The bacterial DUF6916 domain-containing protein offers a chemically mixed site, where exposed hydrophobic side chains on its strands lie beside polar and charged loops. A binder must cover the greasy patches without burying polar groups that then lack partners.

Target sequence: MLDTVKRKDFAKHLKETFHVQADLPEPLAFKLIEVNKLGSKKKKGEKGRRPFSVIFRGPADRILPQRIYQVSHKKMGTFDLFLVPVGQDAHGIQYEALFT

Starting design, a 69-residue minibinder with two helices: MSAAERFREKYKETFPKLKKYNRKMLELVVEIAEEKDESRRAALEKELEEYFEESQRIDERFQEEVERQ

Backbone model:
């Protein structure tokens, strides 16, 4: 089920809040800020899916270690993502998840 | 420098490095899925494991330093 989530599913929820379980009393609020296509466009008849990435912004005052986290969203449900801290700005820490 | 600025400067090199490793691992996953030769696929799987282990060491060392702050 979760392995069928598509880039377009995430794109519908840009700027929405996802919740990340980080072994704290309350889940952390992450904002979906980017959804990007990766790799080359597939030709007709080619098998496989085009990889994509999503970028979340989490709180500025903590940096989560890279690992698999349980992530939830009001409409997309609950799923596991390998989140990697990849950047930062004045608004928070950016995390990337990659999809094949 | 403010605390937020010191925090950002301290981790400036780590974040791009973790991103680079994660993207390389994705490339390897794609190559492994497309590789039909068992010997070449096994070599790619070993390379992927090596990138993952190094990425984990980078992150663990970084997290230890963060905790000492």
């Amino acid at each position: 089920m979760l392995d069928t989530v598509k880039r377009k599913d995430f794109a519908k929820h840009l700027k929405e809040t996802f919740h990340v379980q980080a072994d704290l009393p309350e889940p952390l609020a992450f904002k979906l800020i980017e959804v990007n296509k990766l790799g080359s466009k597939k030709k007709k008849g080619e098998k496989g899916r085009r990889p994509f990435s999503v970028i979340f912004r989490g709180p500025a005052d903590r940096i989560l270690p890279q690992r698999i986290y349980q992530v939830s969203h009001k409409k997309m449900g609950t799923f596991d993502l390998f989140l990697v801290p990849v950047g930062q700005d004045a608004h928070g820490i950016q995390y990337e998840a990659l999809f094949t | 420098m403010s605390a937020a600025e010191r925090f950002r400067e301290k981790y400036k090199e780590t974040f791009p490095k973790l991103k680079k490793y994660n993207r390389k691992m994705l490339e390897l996953v794609v190559e492994i899925a497309e590789e039909k030769d068992e010997s070449r696929r096994a070599a790619l799987e070993k390379e992927l494991e090596e990138y993952f282990e190094e990425s984990q060491r980078i992150d663990e060392r970084f997290q230890e330093e963060v905790e000492r702050q």

All structures and outcomes here came from computer models of the interface, not from measurements. Each candidate carried binder mutations and was compared with the parent sequence, the best design up to that point.

## Candidate 1

L18M, V30Q and A33R altered helix 1, where L18 lay against target P85, V30 grazed target P51 and A33 had no steady partner. The candidate ranked worse. M18 reached target Q66, V84 and P85, Q30 rested on P51, and R33 hydrogen-bonded to target T100. These added contacts did not explain the decline.

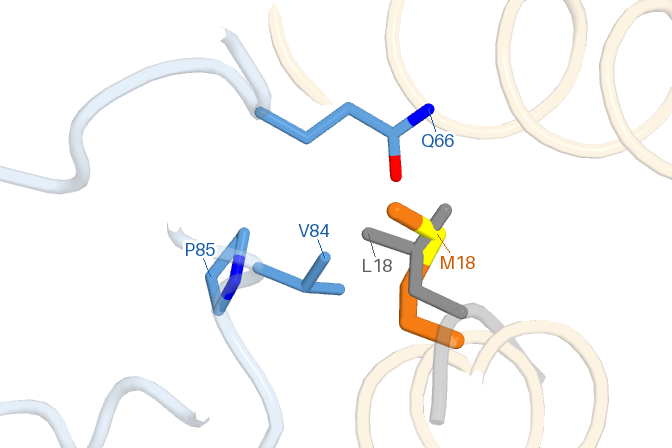
L18M beside target Q66, V84 and P85, with the old side chain gray, the new one orange and target residues blue. Each close-up shows one of several predicted models, with close polar atoms joined by dashes; the text follows the consensus of the predictions, so the two can differ.

## Candidate 2

N22E, L26Q and V30I replaced the side chains touching target V84 and L98, L98 and T100, and, faintly, P51, respectively. The set was predicted to be severely damaging, and no reliable binding pose emerged. A new negative charge near target E96 and a polar amide on a hydrophobic patch were both plausible causes.

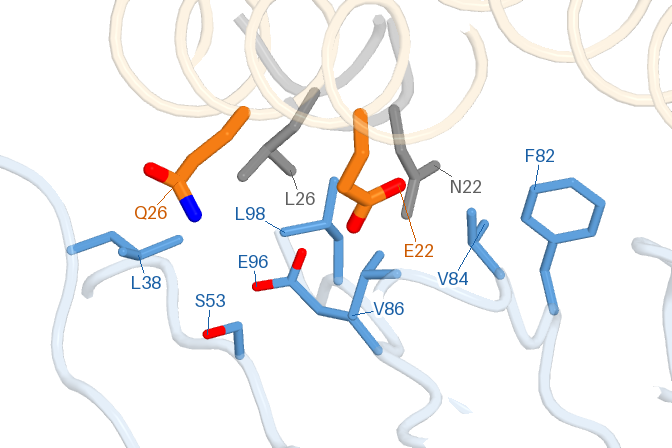
N22E and L26Q among target residues including V84, E96 and L98.

## Candidate 3

Next came L26V, V30Q and E67A. L26 had covered target L98 and T100, V30 had skimmed target P51, and E67 had no lasting contact. This candidate ranked better and became the parent sequence.

V26 nestled among target L38, P51 and L98, while Q30 lay against target G39 and P51 and hydrogen-bonded to the S40 backbone. Binder N22 gained a hydrogen bond to target E96. Q30 had made no such backbone bond in candidate 1, so the shorter valine may have let the helix settle within reach.

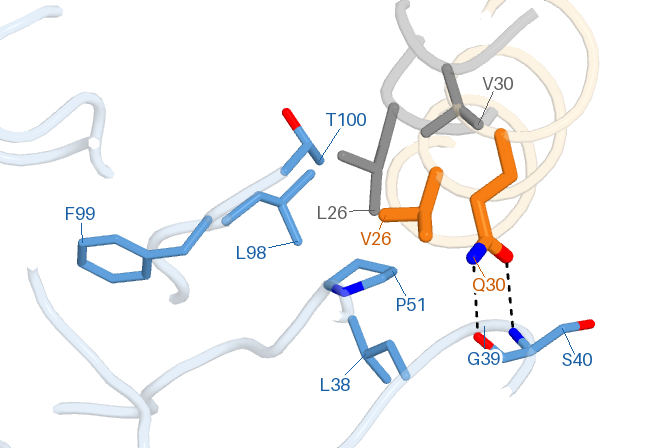
L26V and V30Q with target L38, G39, S40, P51 and L98.

## Candidate 4

A33R, E34R and F62M changed an unengaged alanine, a glutamate close to the like-charged target E46, and a ring resting on target I63. They were predicted to be advantageous, and all were carried forward.

R34 formed a salt bridge with E46 and hydrogen bonds to target S40 and the K41 backbone. R33 bonded to the target T100 backbone, M62 still touched I63, and binder F7 gained contact with target D61 and R62. Turning repulsion into attraction probably helped, although the charge reversal was not tested alone.

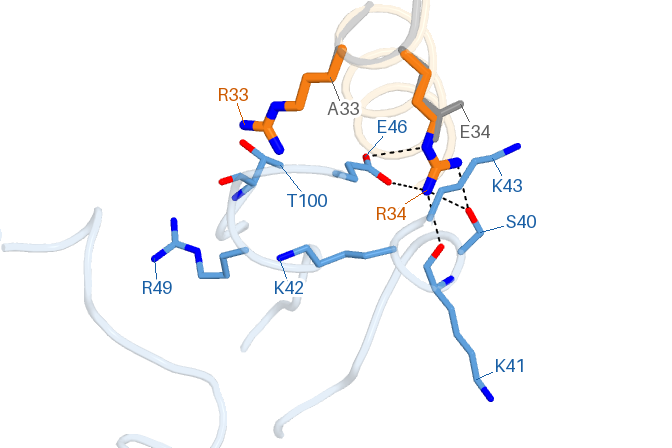
E34R and A33R near target S40, K41, K43, E46 and T100.

## Candidate 5

K10L, E31Q and R61A removed charges from positions with no steady target contact. The result ranked better, making it the new parent sequence. The new side chains also stayed clear of the target. Elsewhere, the binder's A4 backbone bonded to target Q88 and F7 reached target I93, while M62 left target I63. Any benefit was presumably indirect, perhaps through helix stability or positioning.

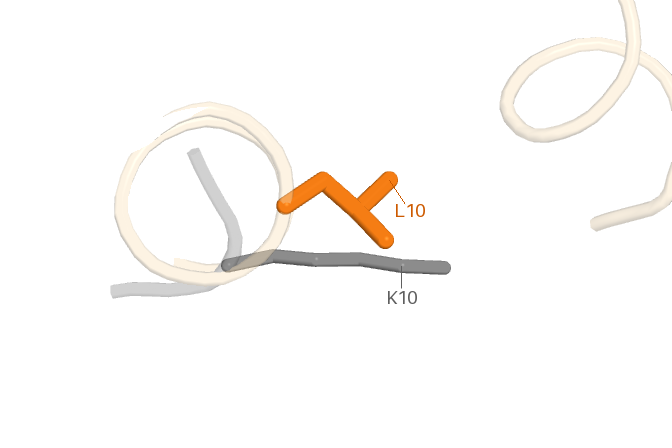
K10L, with no target residue close enough to be drawn.

## Candidate 6

In V26R, S55V and Q63Y, the valine had sat among target L38, P51 and L98, the serine had bonded to target Q66, and the glutamine to the target I63 backbone. The candidate ranked far worse, and the model could not place it with confidence. A large charged group probably suited the hydrophobic hollow poorly, and valine could not replace serine's hydrogen bond.

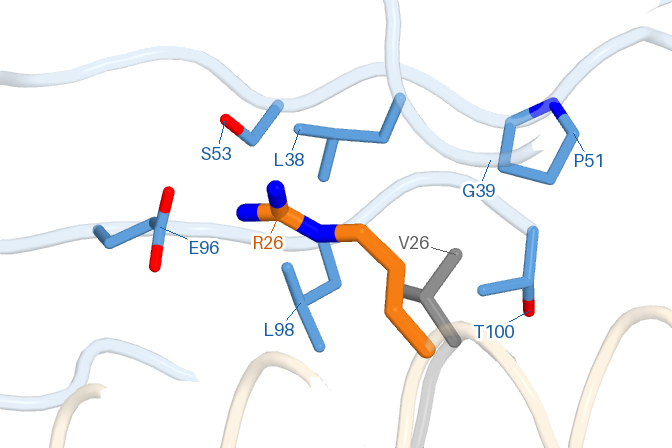
V26R laid onto the parent's pose, near target L38, P51 and L98.

## Candidate 7

R8E, Q30V and R33K changed residues that hydrogen-bonded to target Q88, S40 and T100, respectively. The prediction was that they were damaging. E8 kept its backbone bond to Q88, and K33 still bonded to T100. V30, however, only brushed target P51, making the lost glutamine bond a likely contributor.

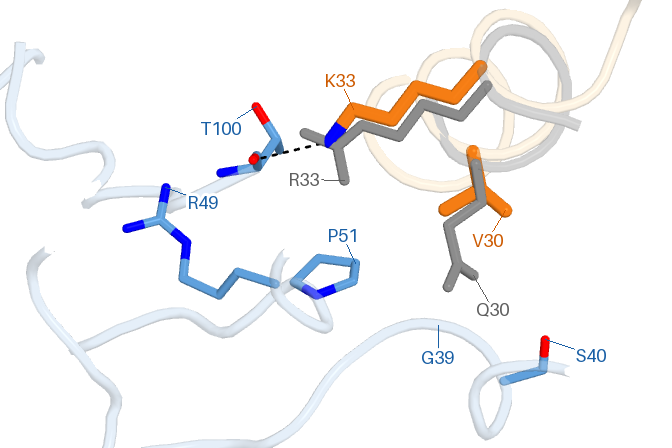
Q30V and R33K beside target G39, S40, P51 and T100.

## Candidate 8

Q56L, D59L and Q63W altered helix 2, whose original side chains bonded to target Q66, the Q66 backbone and the I63 backbone, respectively. The ranking was much worse. L56 lost contact, L59 leaned on target Q66, V84 and P85, and W63 covered target I63 to P65 and bonded to Q66. Hydrophobic bulk apparently could not compensate for leaving the loop's backbone without those partners.

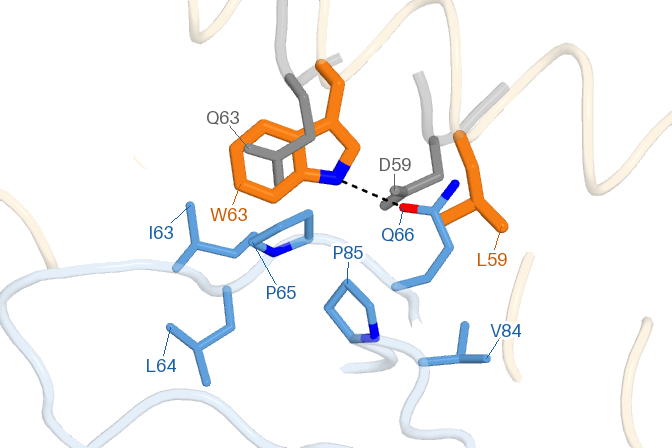
D59L and Q63W against target I63, L64, P65, Q66, V84 and P85.

## Candidate 9

Before A4I, L18M and R33K, the A4 backbone bonded to target Q88, L18 touched target V84, and R33 bonded to the target T100 backbone. The mutations were predicted to be tolerated, ranking about level, and the parent sequence was kept. All those interactions survived, which probably explained the tolerance. I4 also touched target A60, G92 and I93, without net benefit.

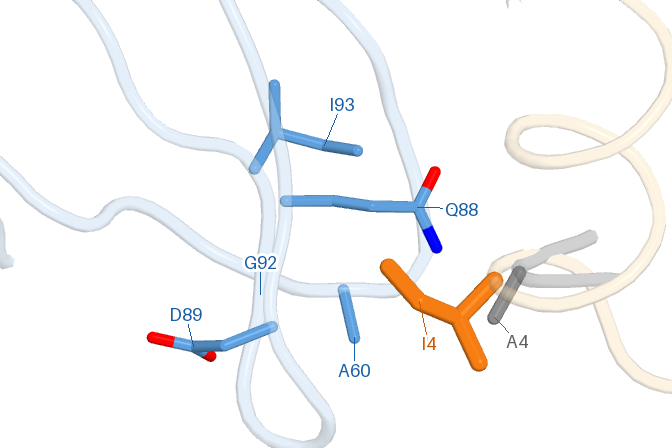
A4I among target A60, Q88, G92 and I93.

## Candidate 10

F15Y, L18F and V29T involved a ring spanning target I63, P85 to Q88 and I93, a leucine on target V84, and a valine on target T100. The ranking was essentially unchanged, so the parent sequence stayed. Y15 kept most of the ring's contacts and bonded to Q88, F18 covered V84 and P85, and T29 remained on T100. Similar shapes and preserved packing seemed to suffice.

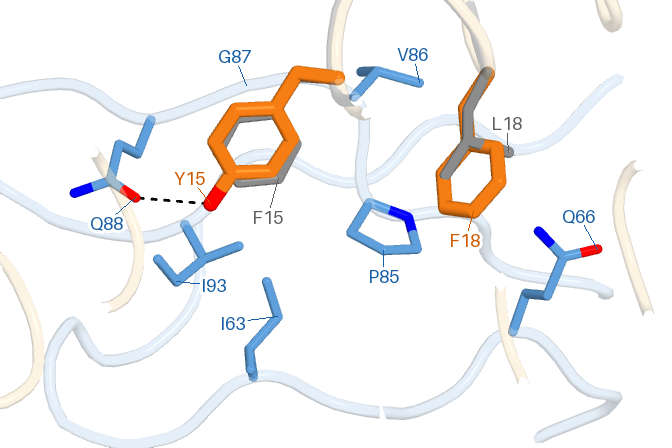
F15Y and L18F over target I63, P85, V86, G87 and Q88.

## Candidate 11

A4Q, R8E and L18K replaced two residues whose backbones bonded to target Q88, along with the leucine on target V84. This combination ranked worse. Q4 and E8 made only glancing contact with Q88, while K18 stayed on V84 and bonded to target Q66. The start of helix 1 seemed to have loosened, and a charge beside V84 may have added a cost.

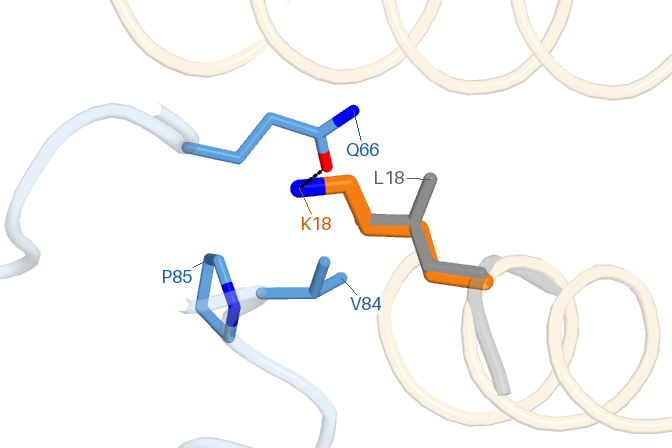
L18K near target Q66, V84 and P85.

## Candidate 12

With F7H, F15Q and D59Y, the outgoing residues were rings on target D61 to I63 and on P85 to Q88, plus an aspartate bonded to the target Q66 backbone. They were predicted to be highly damaging. H7 disengaged, and Q15 gained hydrogen bonds to target G87 and Q88 but left target I63 and I93. Y59 retained the backbone bond, so lost hydrophobic cover was the likelier cause.

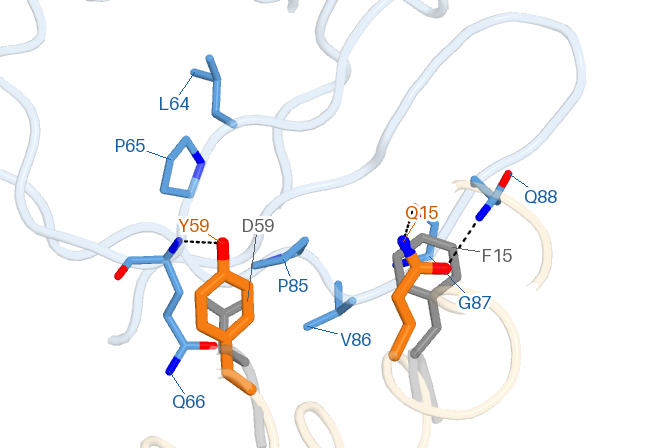
F15Q and D59Y with target P65, Q66 and P85 to Q88.

## Candidate 13

F7W, V26L and Q56K were tried where F7 touched target D61 to I63 and I93, V26 met target L38, P51 and L98, and Q56 bonded to target Q66. The candidate ranked worse than its parent. W7 traded D61 for a bond to the target A60 backbone, L26 shifted from L98 to target T100, and K56 scarcely reached Q66. Longer side chains may have fitted less snugly.

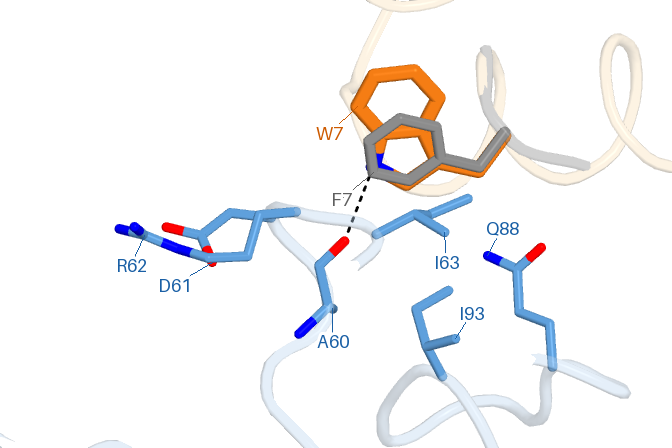
F7W beside target A60, D61, R62, I63 and I93.

## Candidate 14

V26L, F52V and Q63A replaced the valine on target L38, P51 and L98, the ring on target F82, and the glutamine bonded to the target I63 backbone. The changes were predicted to be damaging. L26 kept valine's partners and added target T100, but V52 and A63 lost contact, probably because they were too short.

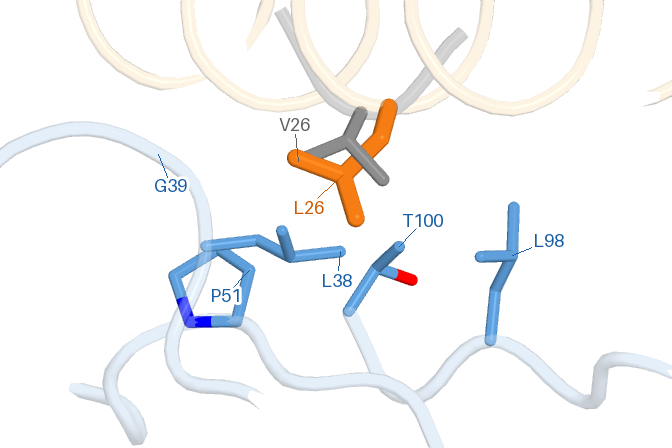
V26L among target L38, P51, L98 and T100.

## Candidate 15

K19Q, R23Q and Q63E altered the lysine on target V86, the arginine salt-bridged to target E96, and the glutamine bonded to the target I63 backbone. This ranked far worse, with no dependable pose. Glutamine cannot form a salt bridge and glutamate's side chain cannot normally donate a hydrogen bond, so either loss may have mattered.

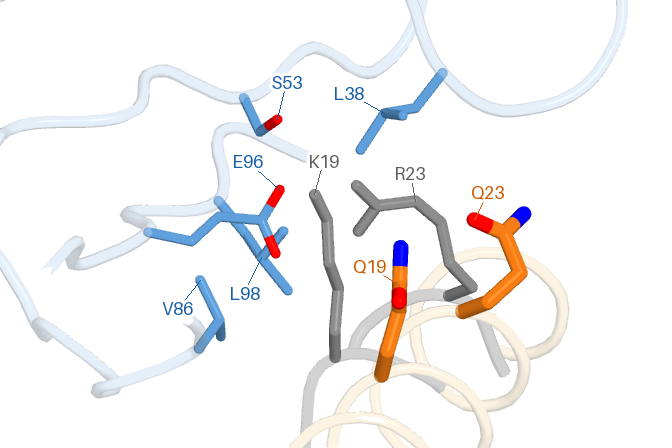
R23Q and K19Q laid onto the parent's pose, near target L38, V86 and E96.

## Candidate 16

A4L, F15H and L18W changed the residues at target Q88, the patch around I63 and P85, and V84, respectively. Severe damage was predicted. L4 only grazed target A60, and W18 spread over target V84 to V86. H15 bonded to the V86 backbone but abandoned I63, P85, Q88 and I93. Like glutamine before it, histidine was probably too polar here, though the bulky tryptophan may also have interfered.

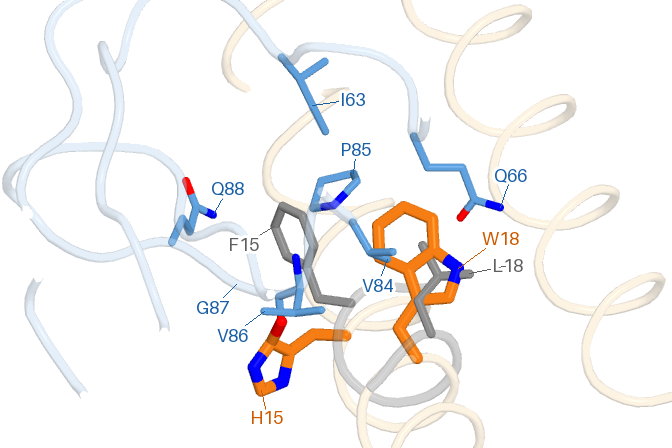
F15H and L18W by target I63 and V84 to Q88.

## Candidate 17

R33A, R34K and D59N replaced the partners of the target's T100 backbone, S40-to-E46 loop and Q66 backbone, respectively. The candidate ranked worse. A33 lost contact, K34 hardly met E46, and N59 bonded to Q66 but no longer to its backbone. Lysine's charge apparently could not reproduce the network made by arginine's broad guanidinium group.

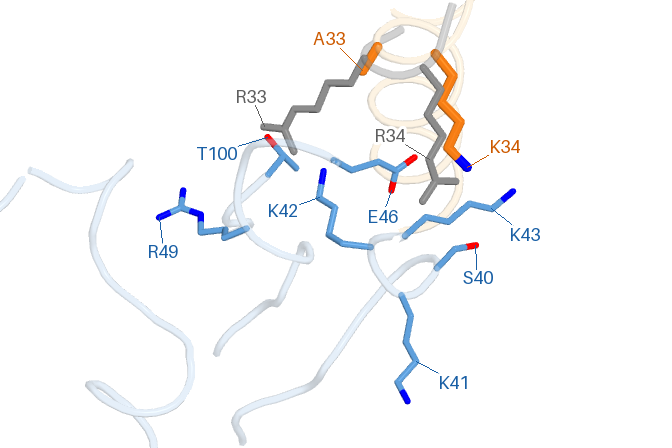
R34K and R33A near target S40, K41, E46 and T100.

## Candidate 18

R8L, R23Y and R34Q removed arginines that bonded through the backbone to target Q88, paired with target E96, and paired with target E46, respectively. The outcome was a far worse ranking. L8 lost contact, while Y23 and Q34 merely rested on target L38 and E46. Binder K19 picked up a salt bridge to E96, which apparently did not make up for the arginines' lost interactions.

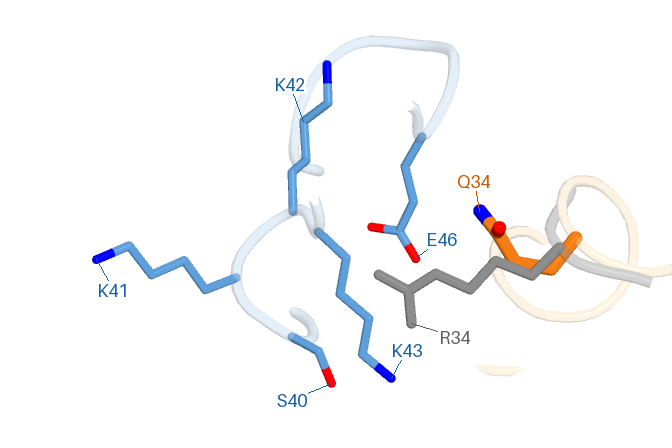
R34Q beside target S40, K41, K43 and E46.

## What the target wanted

Candidate 5 was the best design overall and ranked far better than the start, with a confidently predicted interface. It carried K10L, L26V, V30Q, E31Q, A33R, E34R, R61A, F62M and E67A.

Final sequence: MSAAERFRELYKETFPKLKKYNRKMVELVQQIRREKDESRRAALEKELEEYFEESQRIDEAMQEEVARQ

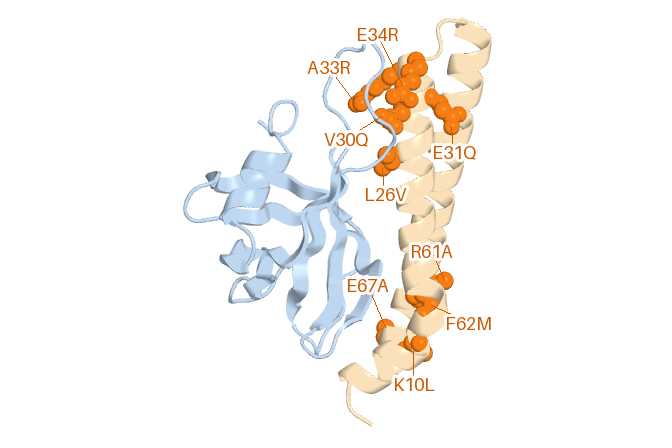
The final complex, with the target pale blue, the binder pale orange and side chains that differ from the start as orange spheres.

Because mutations came in groups, each position's preference remained an inference. On helix 1, the predictions favored hydrophobic rings at binder positions 7 and 15, over target I63, I93 and P85 to Q88, with phenylalanine at 7 and phenylalanine or tyrosine at 15. They favored a moderately sized hydrophobic residue at 18 on target V84, and compact valine at 26 among target L38, P51 and L98.

Around these patches, they favored binder R23 for target E96, R34 for target E46 and its loop, Q30 for the target S40 backbone, and arginine or lysine at 33 for target T100. On helix 2, they favored F52 against target F82, with S55, Q56, D59 and Q63 hydrogen-bonding to the target's I63-to-Q66 loop.

The predictions argued against strongly polar or charged residues at binder positions 7, 15, 18 and 26, acids facing the target's glutamates, and trading the hydrogen bonds of helix 2 for hydrophobic bulk.